Substitutions in a nanobody designed against a large polyvalent protein associated domain-containing protein from Eubacteriales

Target sequence, possibly a single domain of the protein: MSDIEEILAALTPKWFDRATVYTGSEGEFRYRFRREKETVSAAVYTRLCYEKAEDVEEREFPRDEQGVESLRQWVAERYQSFLSSNKG

Starting nanobody (VHH) sequence: QVQLQESGGGLVQAGGSLRLSCAASGNISNLIFMGWYRQAPGKEREFVAGILRRMLLFADSVKGRFTISRDNAKNTVYLQMNSLKPEDTAVYYCAAEDQYTKIEYWGQGTQVTVSS

In silico complex, binder last:
Amino acid sequence: MSDIEEILAALTPKWFDRATVYTGSEGEFRYRFRREKETVSAAVYTRLCYEKAEDVEEREFPRDEQGVESLRQWVAERYQSFLSSNKG
Amino acid sequence: QVQLQESGGGLVQAGGSLRLSCAASGNISNLIFMGWYRQAPGKEREFVAGILRRMLLFADSVKGRFTISRDNAKNTVYLQMNSLKPEDTAVYYCAAEDQYTKIEYWGQGTQVTVSS
Repeated sequence: MSDIEEILAALTPKWFDRATVYTGSEGEFRYRFRREKETVSAAVYTRLCYEKAEDVEEREFPRDEQGVESLRQWVAERYQSFLSSNKG
Repeated sequence: QVQLQESGGGLVQAGGSLRLSCAASGNISNLIFMGWYRQAPGKEREFVAGILRRMLLFADSVKGRFTISRDNAKNTVYLQMNSLKPEDTAVYYCAAEDQYTKIEYWGQGTQVTVSS
């Protein structure tokens, strides 16, 4: 099981109480979460940092169990798409 | 059971740096999260920084000034605190979470005092 799979499995609405911004990567696949009062934004990108990347895809989810499940599914789907695009 | 031992606290002038360490021992193979909280006198304990596997987490108040790393061989997490401000004065606590039981473990705390 890759680190990103274990990380995604750990995410719950309560888990996001810890911080406002969360950043991580799996190889060149990069991701960032930003917790707001009632939502969580998820961004995925490659190369560079979030502020400078030109390929950022970003989506906002409700900060509840269904929203966090959708966030997990969306990030997992983007990761699989990234892997398919980068297989040599 | 998991034991957490903090070290590295002390007195430092504003603008200075300190490095905190948190060594974990005991049944540590299932820890998924390790990190730091702090509590200033008269205030609620607040999150500072942490590591979930390789995902890094920082409170807004310390982002850009603090960094966090882990030495897996020593089962130790380090909090590097740079550009310290008097507002960073607090007792700093190490915390960890077991992936399966969800039990939270806490250290006894180490004092950080930043003078102007």

The site on the target comprised a helical part, including Glu6, Ile7, Ala10, Lys14, Trp15 and Arg18, loop residues Leu11, Ala19 and Thr20, and a sheet bearing Val21 to Gly24, Glu26, Tyr31 and Phe33. Both chains are numbered sequentially, without an antibody numbering scheme. All structures and binding outcomes described here were computed, not measured.

In the starting design, CDR2 residues Leu52, Met55 and Leu57 covered a hydrophobic patch around target Ile7, Trp15 and Tyr22, and Leu56 formed a backbone hydrogen bond with target Thr23. Binder Arg53 paired with target Glu6, Arg54 with target Asp3 and Glu26, and Glu97 with target Arg18. Each mutant was built on the running best and compared with it.

Glu104Arg greatly improved predicted binding and became the running best. In CDR3, Glu104 had only grazed target Arg18, and the new arginine lay near that same positive charge, so local chemistry did not explain the gain. Elsewhere, binder Phe58 gained a backbone hydrogen bond with target Thr20 and framework Asp60 a salt bridge with target Arg34, while Leu57 left target Trp15 and Arg18 for Ala19. The benefit may have come from this resettling.

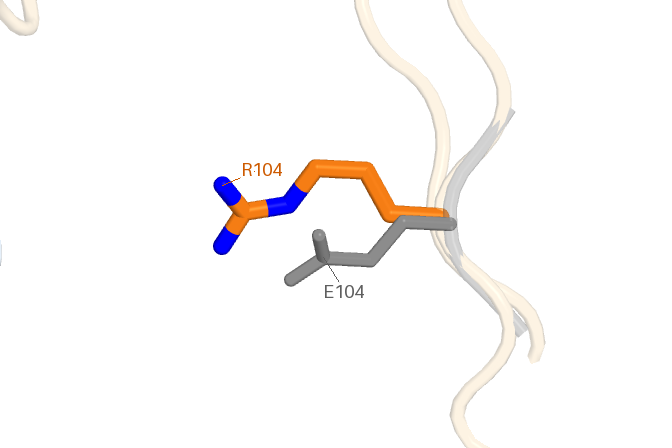
Glu104Arg, with the old binder laid onto the new pose; close-ups show old side chains in gray, new ones in orange and target residues in blue, though none is near enough to appear here. These views use one predicted model apiece and draw its polar contacts as dashes; the text counts only contacts that most of the models share.

The Arg53Asp mutant was a far poorer predicted binder. Arg53 in CDR2 had formed a salt bridge with target Glu6, whereas the aspartate found no stable partner and the nanobody bound in a different pose. A negative charge was probably ill suited to this acidic end of the target helix.

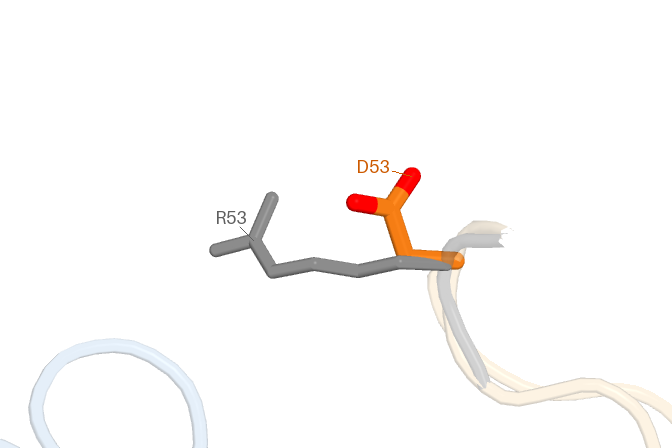
Arg53Asp, with the old binder laid onto the new pose and no target residue close enough to draw.

With Met55Ile/Leu57Phe the modelled interface improved, and both substitutions were carried forward. Ile55 kept the methionine's contacts with target Ile7, Tyr22 and Tyr31, gave up Trp15, Thr23 and Phe33, and reached Leu11. Phe57 added target Trp15 and Arg18 to the leucine's contacts with Ala19 and Tyr22. Binder Phe33 also moved from target Arg18 to Trp15, and framework Tyr37 gained a hydrogen bond to target Arg18. A compact branched residue and an aromatic ring may have shared the patch more snugly, although this mutant could not separate their effects.

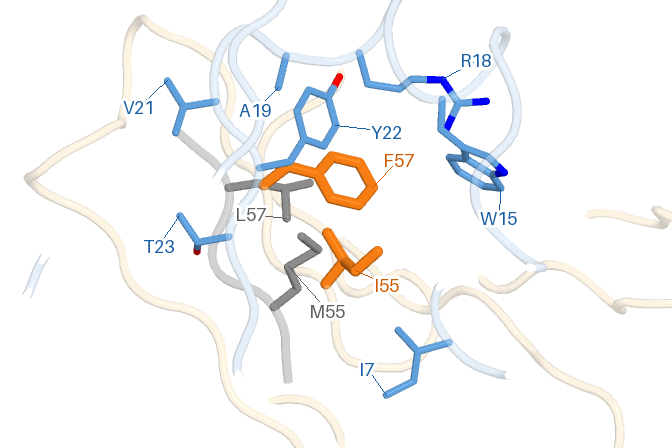
Met55Ile/Leu57Phe among target Ile7, Trp15, Arg18, Ala19 and Tyr22.

Ile55Trp/Phe58Asn ranked far worse, and the complex could not be modelled with confidence. Ile55 had been nestled among target Ile7, Leu11, Tyr22 and Tyr31, while Phe58 only brushed target Ala19 and Val21. An indole too large for the pocket was a plausible cause, but the asparagine was not tested alone.

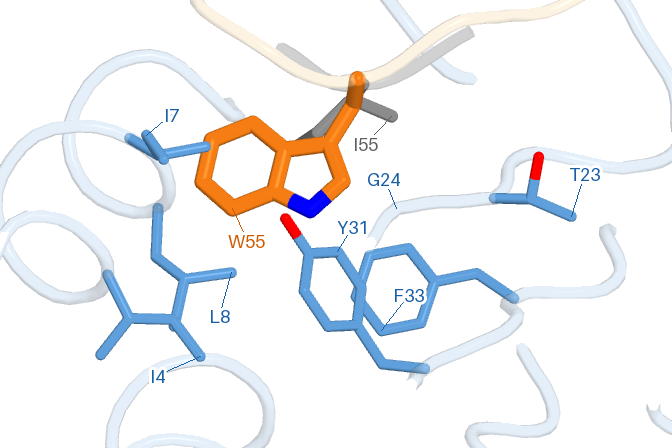
Ile55Trp laid onto the earlier pose, near target Ile7, Leu8, Tyr31 and Phe33.

Predicted binding was reduced by Phe33Tyr/Leu56Trp. In CDR1, Tyr33 lay against target Trp15 as the phenylalanine had. Trp56 preserved the backbone hydrogen bond with target Thr23 and added packing against Thr23 and Gly24, but binder Tyr37 lost its hydrogen bond to target Arg18. The extra surface at the strand edge apparently did not offset the disturbance, whichever substitution caused it.

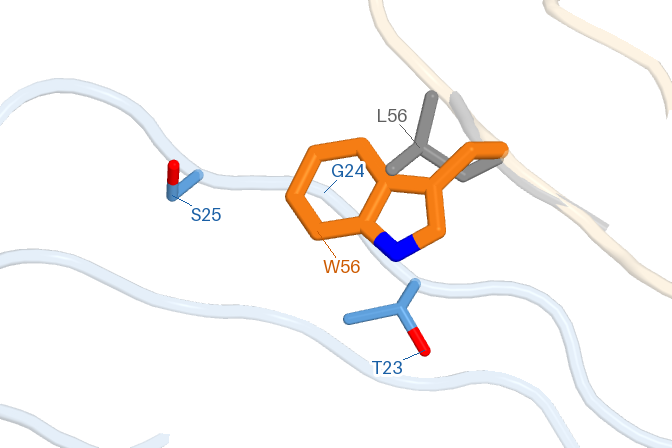
Leu56Trp beside target Thr23, Gly24 and Ser25.

Phe58Val left predicted binding essentially unchanged and was not retained. Valine, like phenylalanine, made only glancing contact with target Ala19 and Val21, suggesting that the ring contributed little. Binder Asp60 gained a hydrogen bond to the backbone of target Thr20, while Ile55 lost contact with target Tyr31.

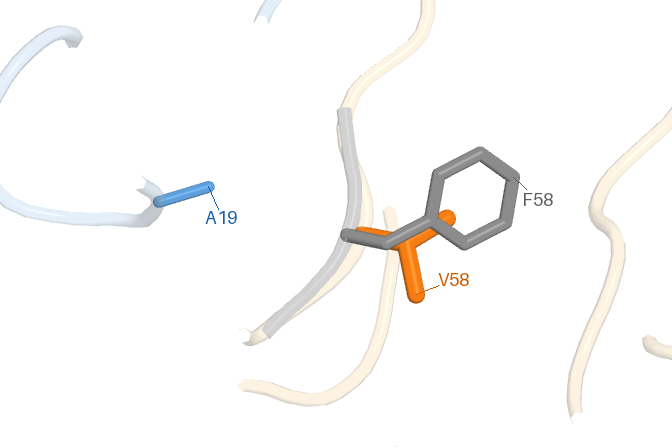
Phe58Val next to target Ala19.

Phe33Trp/Phe57Val was predicted to bind much worse, and no reliable binding mode emerged. Both phenylalanines had rested against target Trp15, with Phe57 also covering target Arg18, Ala19 and Tyr22. Enlarging one ring and removing the other may have spoiled the fit around the tryptophan.

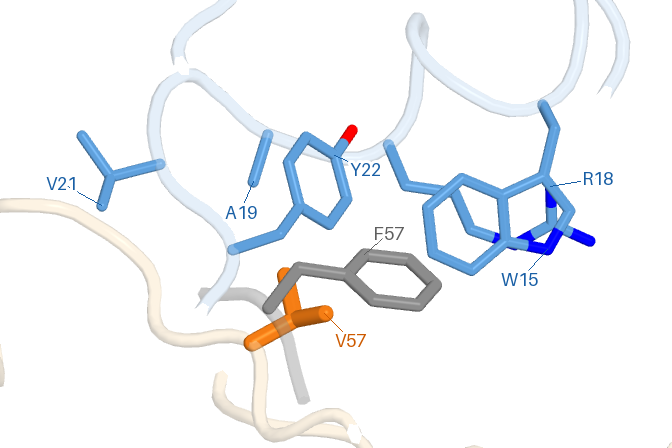
Phe57Val with target Trp15, Arg18, Ala19, Val21 and Tyr22.

Glu97Val sharply reduced predicted binding and left the nanobody's placement uncertain. In the running best, this CDR3 glutamate formed a salt bridge with target Lys14 and lay along target Trp15. Valine is shorter and uncharged, and presumably left the lysine without a partner.

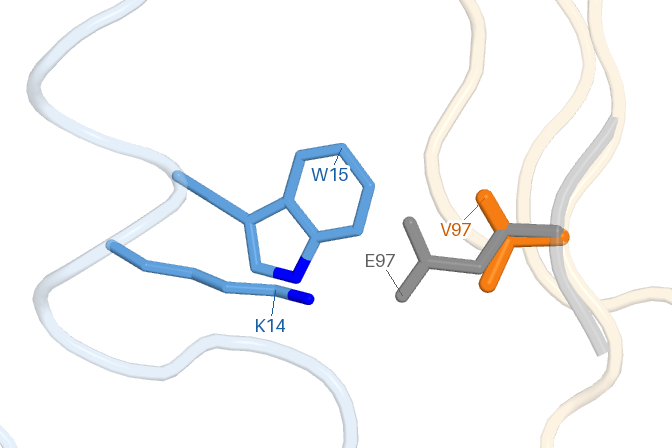
Glu97Val laid onto the earlier pose, beside target Lys14 and Trp15.

The modelled interface deteriorated severely with Leu52Pro/Arg53Leu, to the point that its geometry was unreliable. Leu52 had contacted target Ala10, Leu11 and Trp15, and Arg53 had lain against target Ile7. Proline could have distorted the CDR2 backbone, and leucine removed a positive charge near the acidic helix; either might have been responsible.

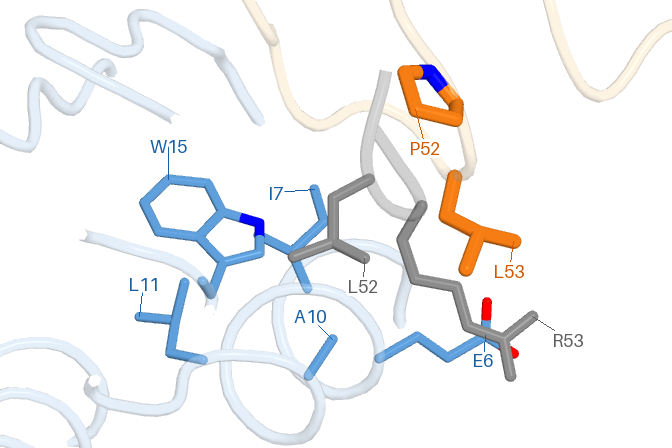
Leu52Pro/Arg53Leu facing target Glu6, Ile7, Ala10, Leu11 and Trp15.

Phe33Tyr/Arg54Phe also ranked far worse, without a dependable model of the complex. Binder Phe33 had touched target Trp15, while Arg54 had leaned on target Ile7 and paired with target Glu26. Because an earlier mutant containing Tyr33 had stayed in place, loss of the salt bridge was the likelier cause, though this was not isolated.

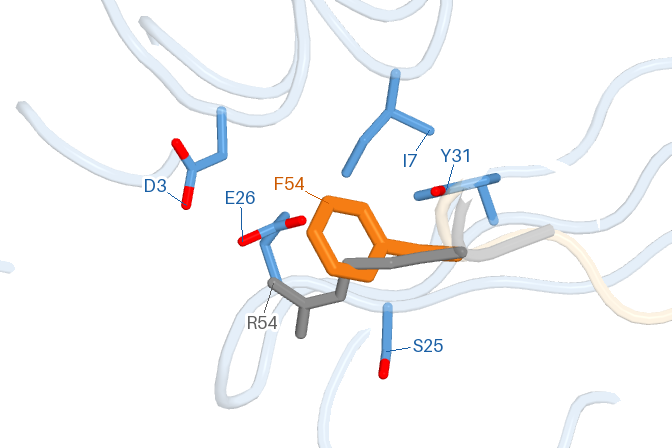
Arg54Phe laid onto the earlier pose, near target Asp3, Ile7, Glu26 and Tyr31.

Leu52Trp gave a much poorer predicted binder. The tryptophan kept the leucine's contacts with target Ala10 and Trp15 but exchanged Leu11 for Ile7. Binder Arg54 gained a salt bridge with target Asp3, yet Phe33 parted from target Trp15, and Tyr37 and Phe47 from target Arg18. The bulky ring seemed to tilt the nanobody, pulling its framework away from the target.

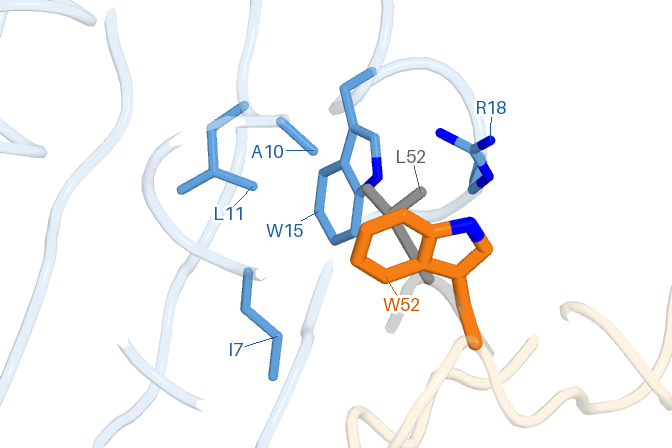
Leu52Trp among target Ile7, Ala10, Leu11, Trp15 and Arg18.

Phe57Trp was likewise predicted to bind far worse. Trp57 still met target Arg18, Ala19 and Tyr22 but no longer Trp15. Binder Phe33, Tyr37 and Phe47 lost the same contacts as in the preceding mutant, and a new salt bridge from Arg53 to target Asp3 did not compensate. This space appeared to accommodate a phenyl ring better than an indole.

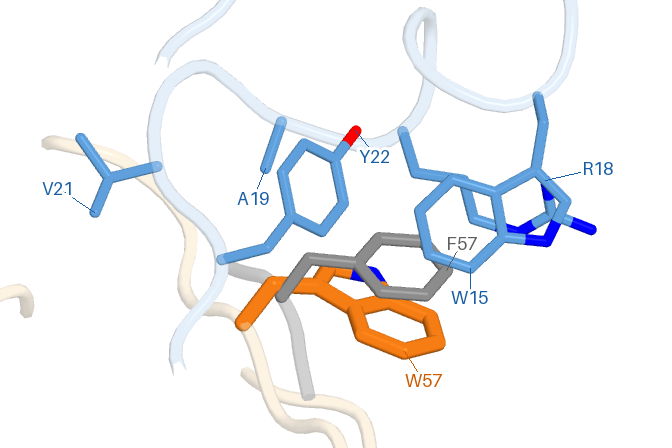
Phe57Trp with target Trp15, Arg18, Ala19, Val21 and Tyr22.

For Phe33Leu/Arg104Lys, predicted binding was greatly reduced and no trustworthy arrangement was found. The leucine replaced an aromatic partner of target Trp15, whereas the lysine preserved the positive charge that had sat near target Arg18. Loss of the ring was chemically the larger change, but the two effects could not be told apart.

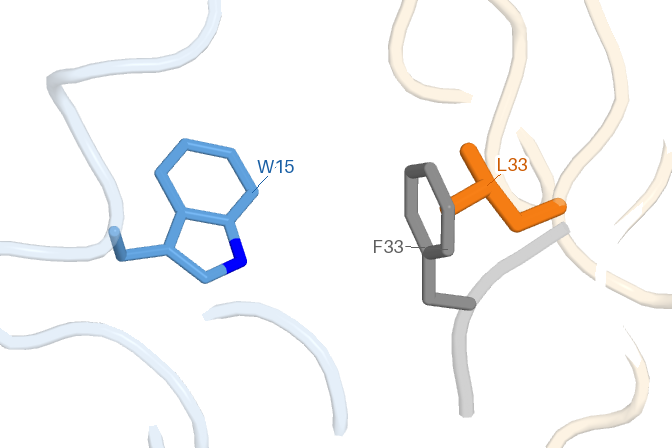
Phe33Leu beside target Trp15.

Leu52Ser/Ile55Val ranked much worse, and its position on the target was unresolved. Leu52 and Ile55 had both touched target Leu11, and between them covered target Ile7, Ala10, Trp15, Tyr22 and Tyr31. Shortening both, and making one polar, probably left this hydrophobic surface underfilled.

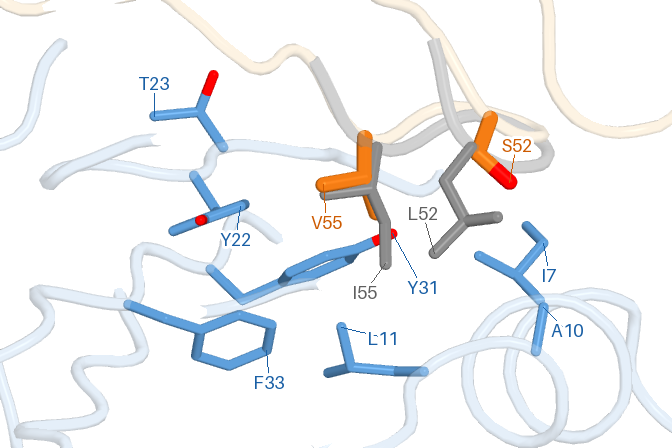
Leu52Ser/Ile55Val laid onto the earlier pose, near target Ile7, Ala10, Leu11, Tyr22 and Tyr31.

With Glu97Trp the modelled interface deteriorated drastically and could no longer be defined with confidence. An indole might in principle have stacked against target Trp15, but it could not replace the salt bridge with target Lys14. Taken with the valine mutant, this suggested that the carboxylate mattered more than hydrophobic surface.

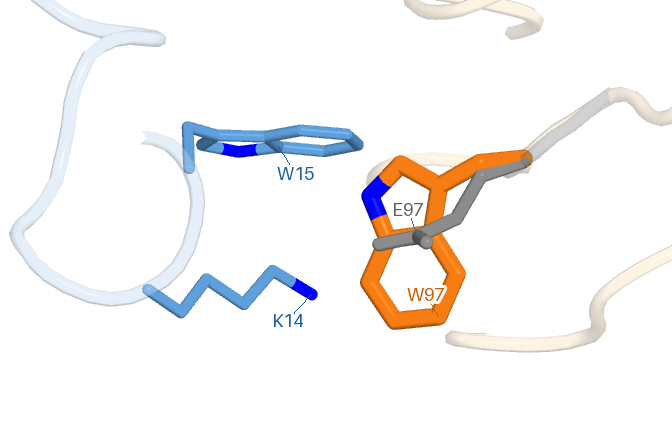
Glu97Trp laid onto the earlier pose, beside target Lys14 and Trp15.

Arg54Lys/Arg104Asn was a better predicted binder and became the running best. Lys54 reproduced the arginine's packing against target Ile7 and its salt bridge with target Glu26. Asn104 made no persistent contact, which removed the like charge near target Arg18. Relief of that repulsion was a plausible explanation, although neither substitution was tested alone. It also suggested that the earlier gain at position 104 owed more to losing glutamate than to acquiring arginine.

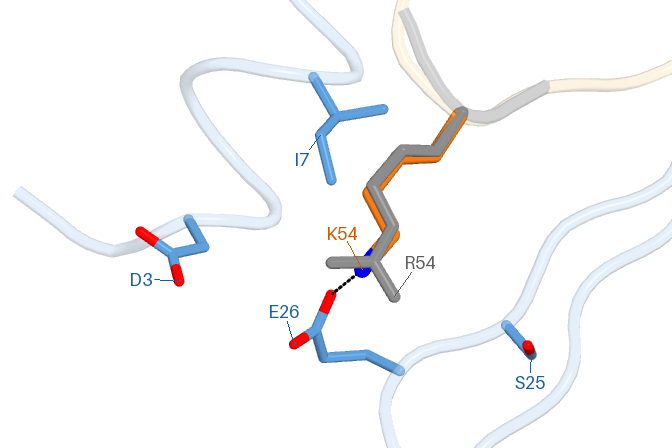
Arg54Lys with target Asp3, Ile7, Ser25 and Glu26.

The reversion Ile55Met greatly reduced predicted binding. Methionine again reached target Trp15 and Phe33 and gave up Leu11. Binder Arg53 regained its salt bridge with target Glu6, but Leu52 lost target Leu11, Lys54 lost target Ile7, and binder Phe33 lost target Trp15. This single substitution showed that isoleucine was favored in this background, perhaps because its compact shape let its neighbors settle against the helix.

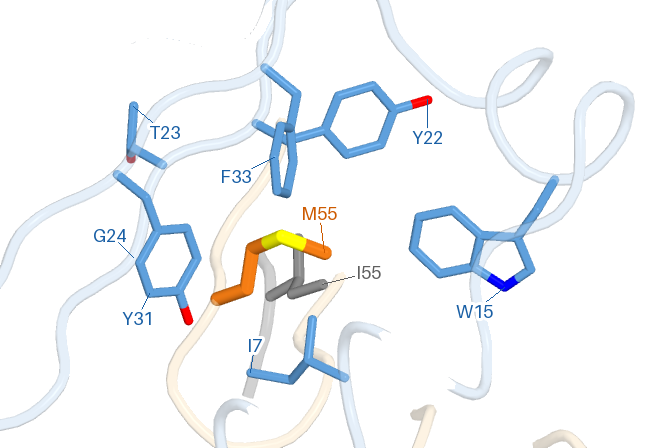
Ile55Met among target Ile7, Trp15, Tyr22, Tyr31 and Phe33.

Phe33Arg/Arg53Tyr was predicted to bind far worse and yielded no convincing complex. The original residues had rested against target Trp15 and Ile7, respectively. Arg33 may have been unwelcome near the basic stretch containing target Lys14 and Arg18, while Tyr53 removed a positive charge from the acidic end of the helix.

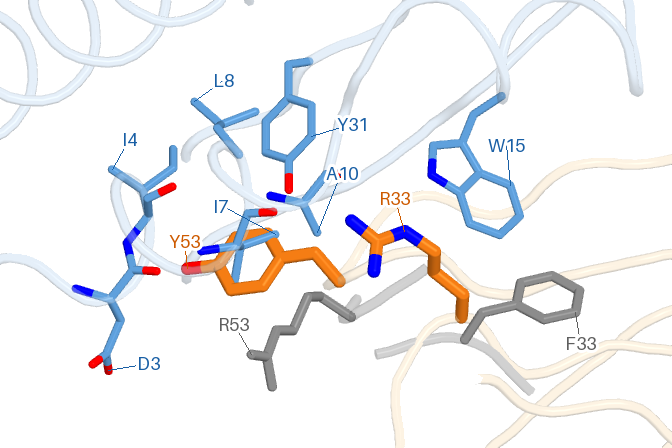
Phe33Arg/Arg53Tyr laid onto the earlier pose, near target Asp3, Ile7, Ala10 and Trp15.

Lys54Arg/Phe57Gly ranked worse and was not retained. Arg54 kept the lysine's contacts with target Ile7 and Glu26. Gly57 lost the ring's packing against target Trp15 and Arg18 and only skimmed Ala19, Val21 and Tyr22. Binder Asp60 lost its hydrogen bond to target Thr20, while Phe58 formed a backbone one with that residue. The missing ring was the likelier cause, but the decline was milder than with Phe57Trp, hinting that a gap here was easier to tolerate than excess bulk.

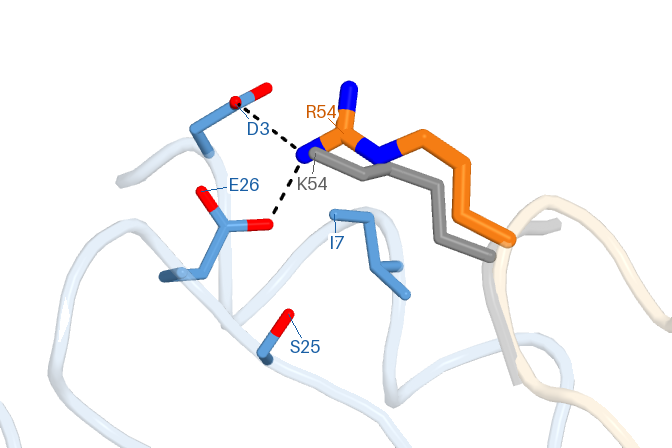
Lys54Arg with target Asp3, Ile7, Ser25 and Glu26.

The best design overall carried Arg54Lys/Met55Ile/Leu57Phe/Glu104Asn relative to the start. It ranked far better than the starting nanobody, and its interface was predicted with confidence.

Its sequence was: QVQLQESGGGLVQAGGSLRLSCAASGNISNLIFMGWYRQAPGKEREFVAGILRKILFFADSVKGRFTISRDNAKNTVYLQMNSLKPEDTAVYYCAAEDQYTKINYWGQGTQVTVSS

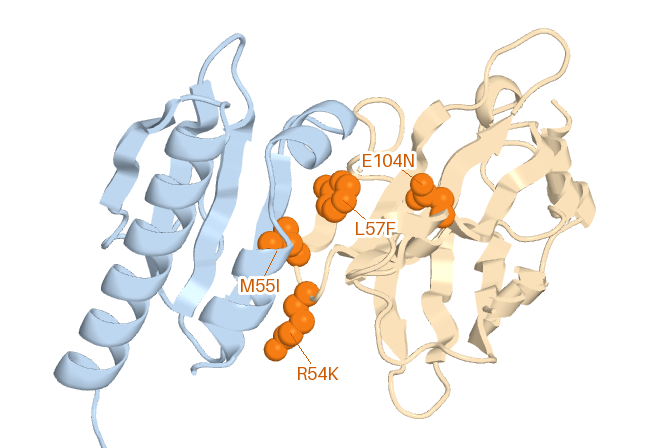
The final complex, with the target in pale blue, the binder in pale orange and the side chains that differ from the start as orange spheres.

Overall, the predictions favored a closely fitted hydrophobic CDR2 over target Ile7, Leu11, Trp15 and Tyr22, with leucine at binder position 52, isoleucine at 55 and phenylalanine at 57. Tryptophan at 52 or 57 and methionine at 55 were each strongly disfavored, and paired substitutions that shrank these residues also ranked worse. The Leu56 backbone bonded to target Thr23, while position 58 accepted valine as readily as phenylalanine. Phenylalanine at binder position 33 was best left against target Trp15, although it was only varied alongside other substitutions. The contacts of framework Tyr37 and Phe47 with target Arg18 were lost in several poorer mutants and appeared worth preserving.

Around this core, the predictions favored charges that complemented the target: glutamate at 97 for target Lys14, lysine or arginine at 54 for target Glu26, and arginine at 53 beside the acidic end of the helix. A neutral asparagine at 104 featured in the best design. They argued against hydrophobic replacements at 97, an acidic residue at 53 or 104, and added bulk that gained peripheral salt bridges at the cost of packing around target Trp15 and Arg18.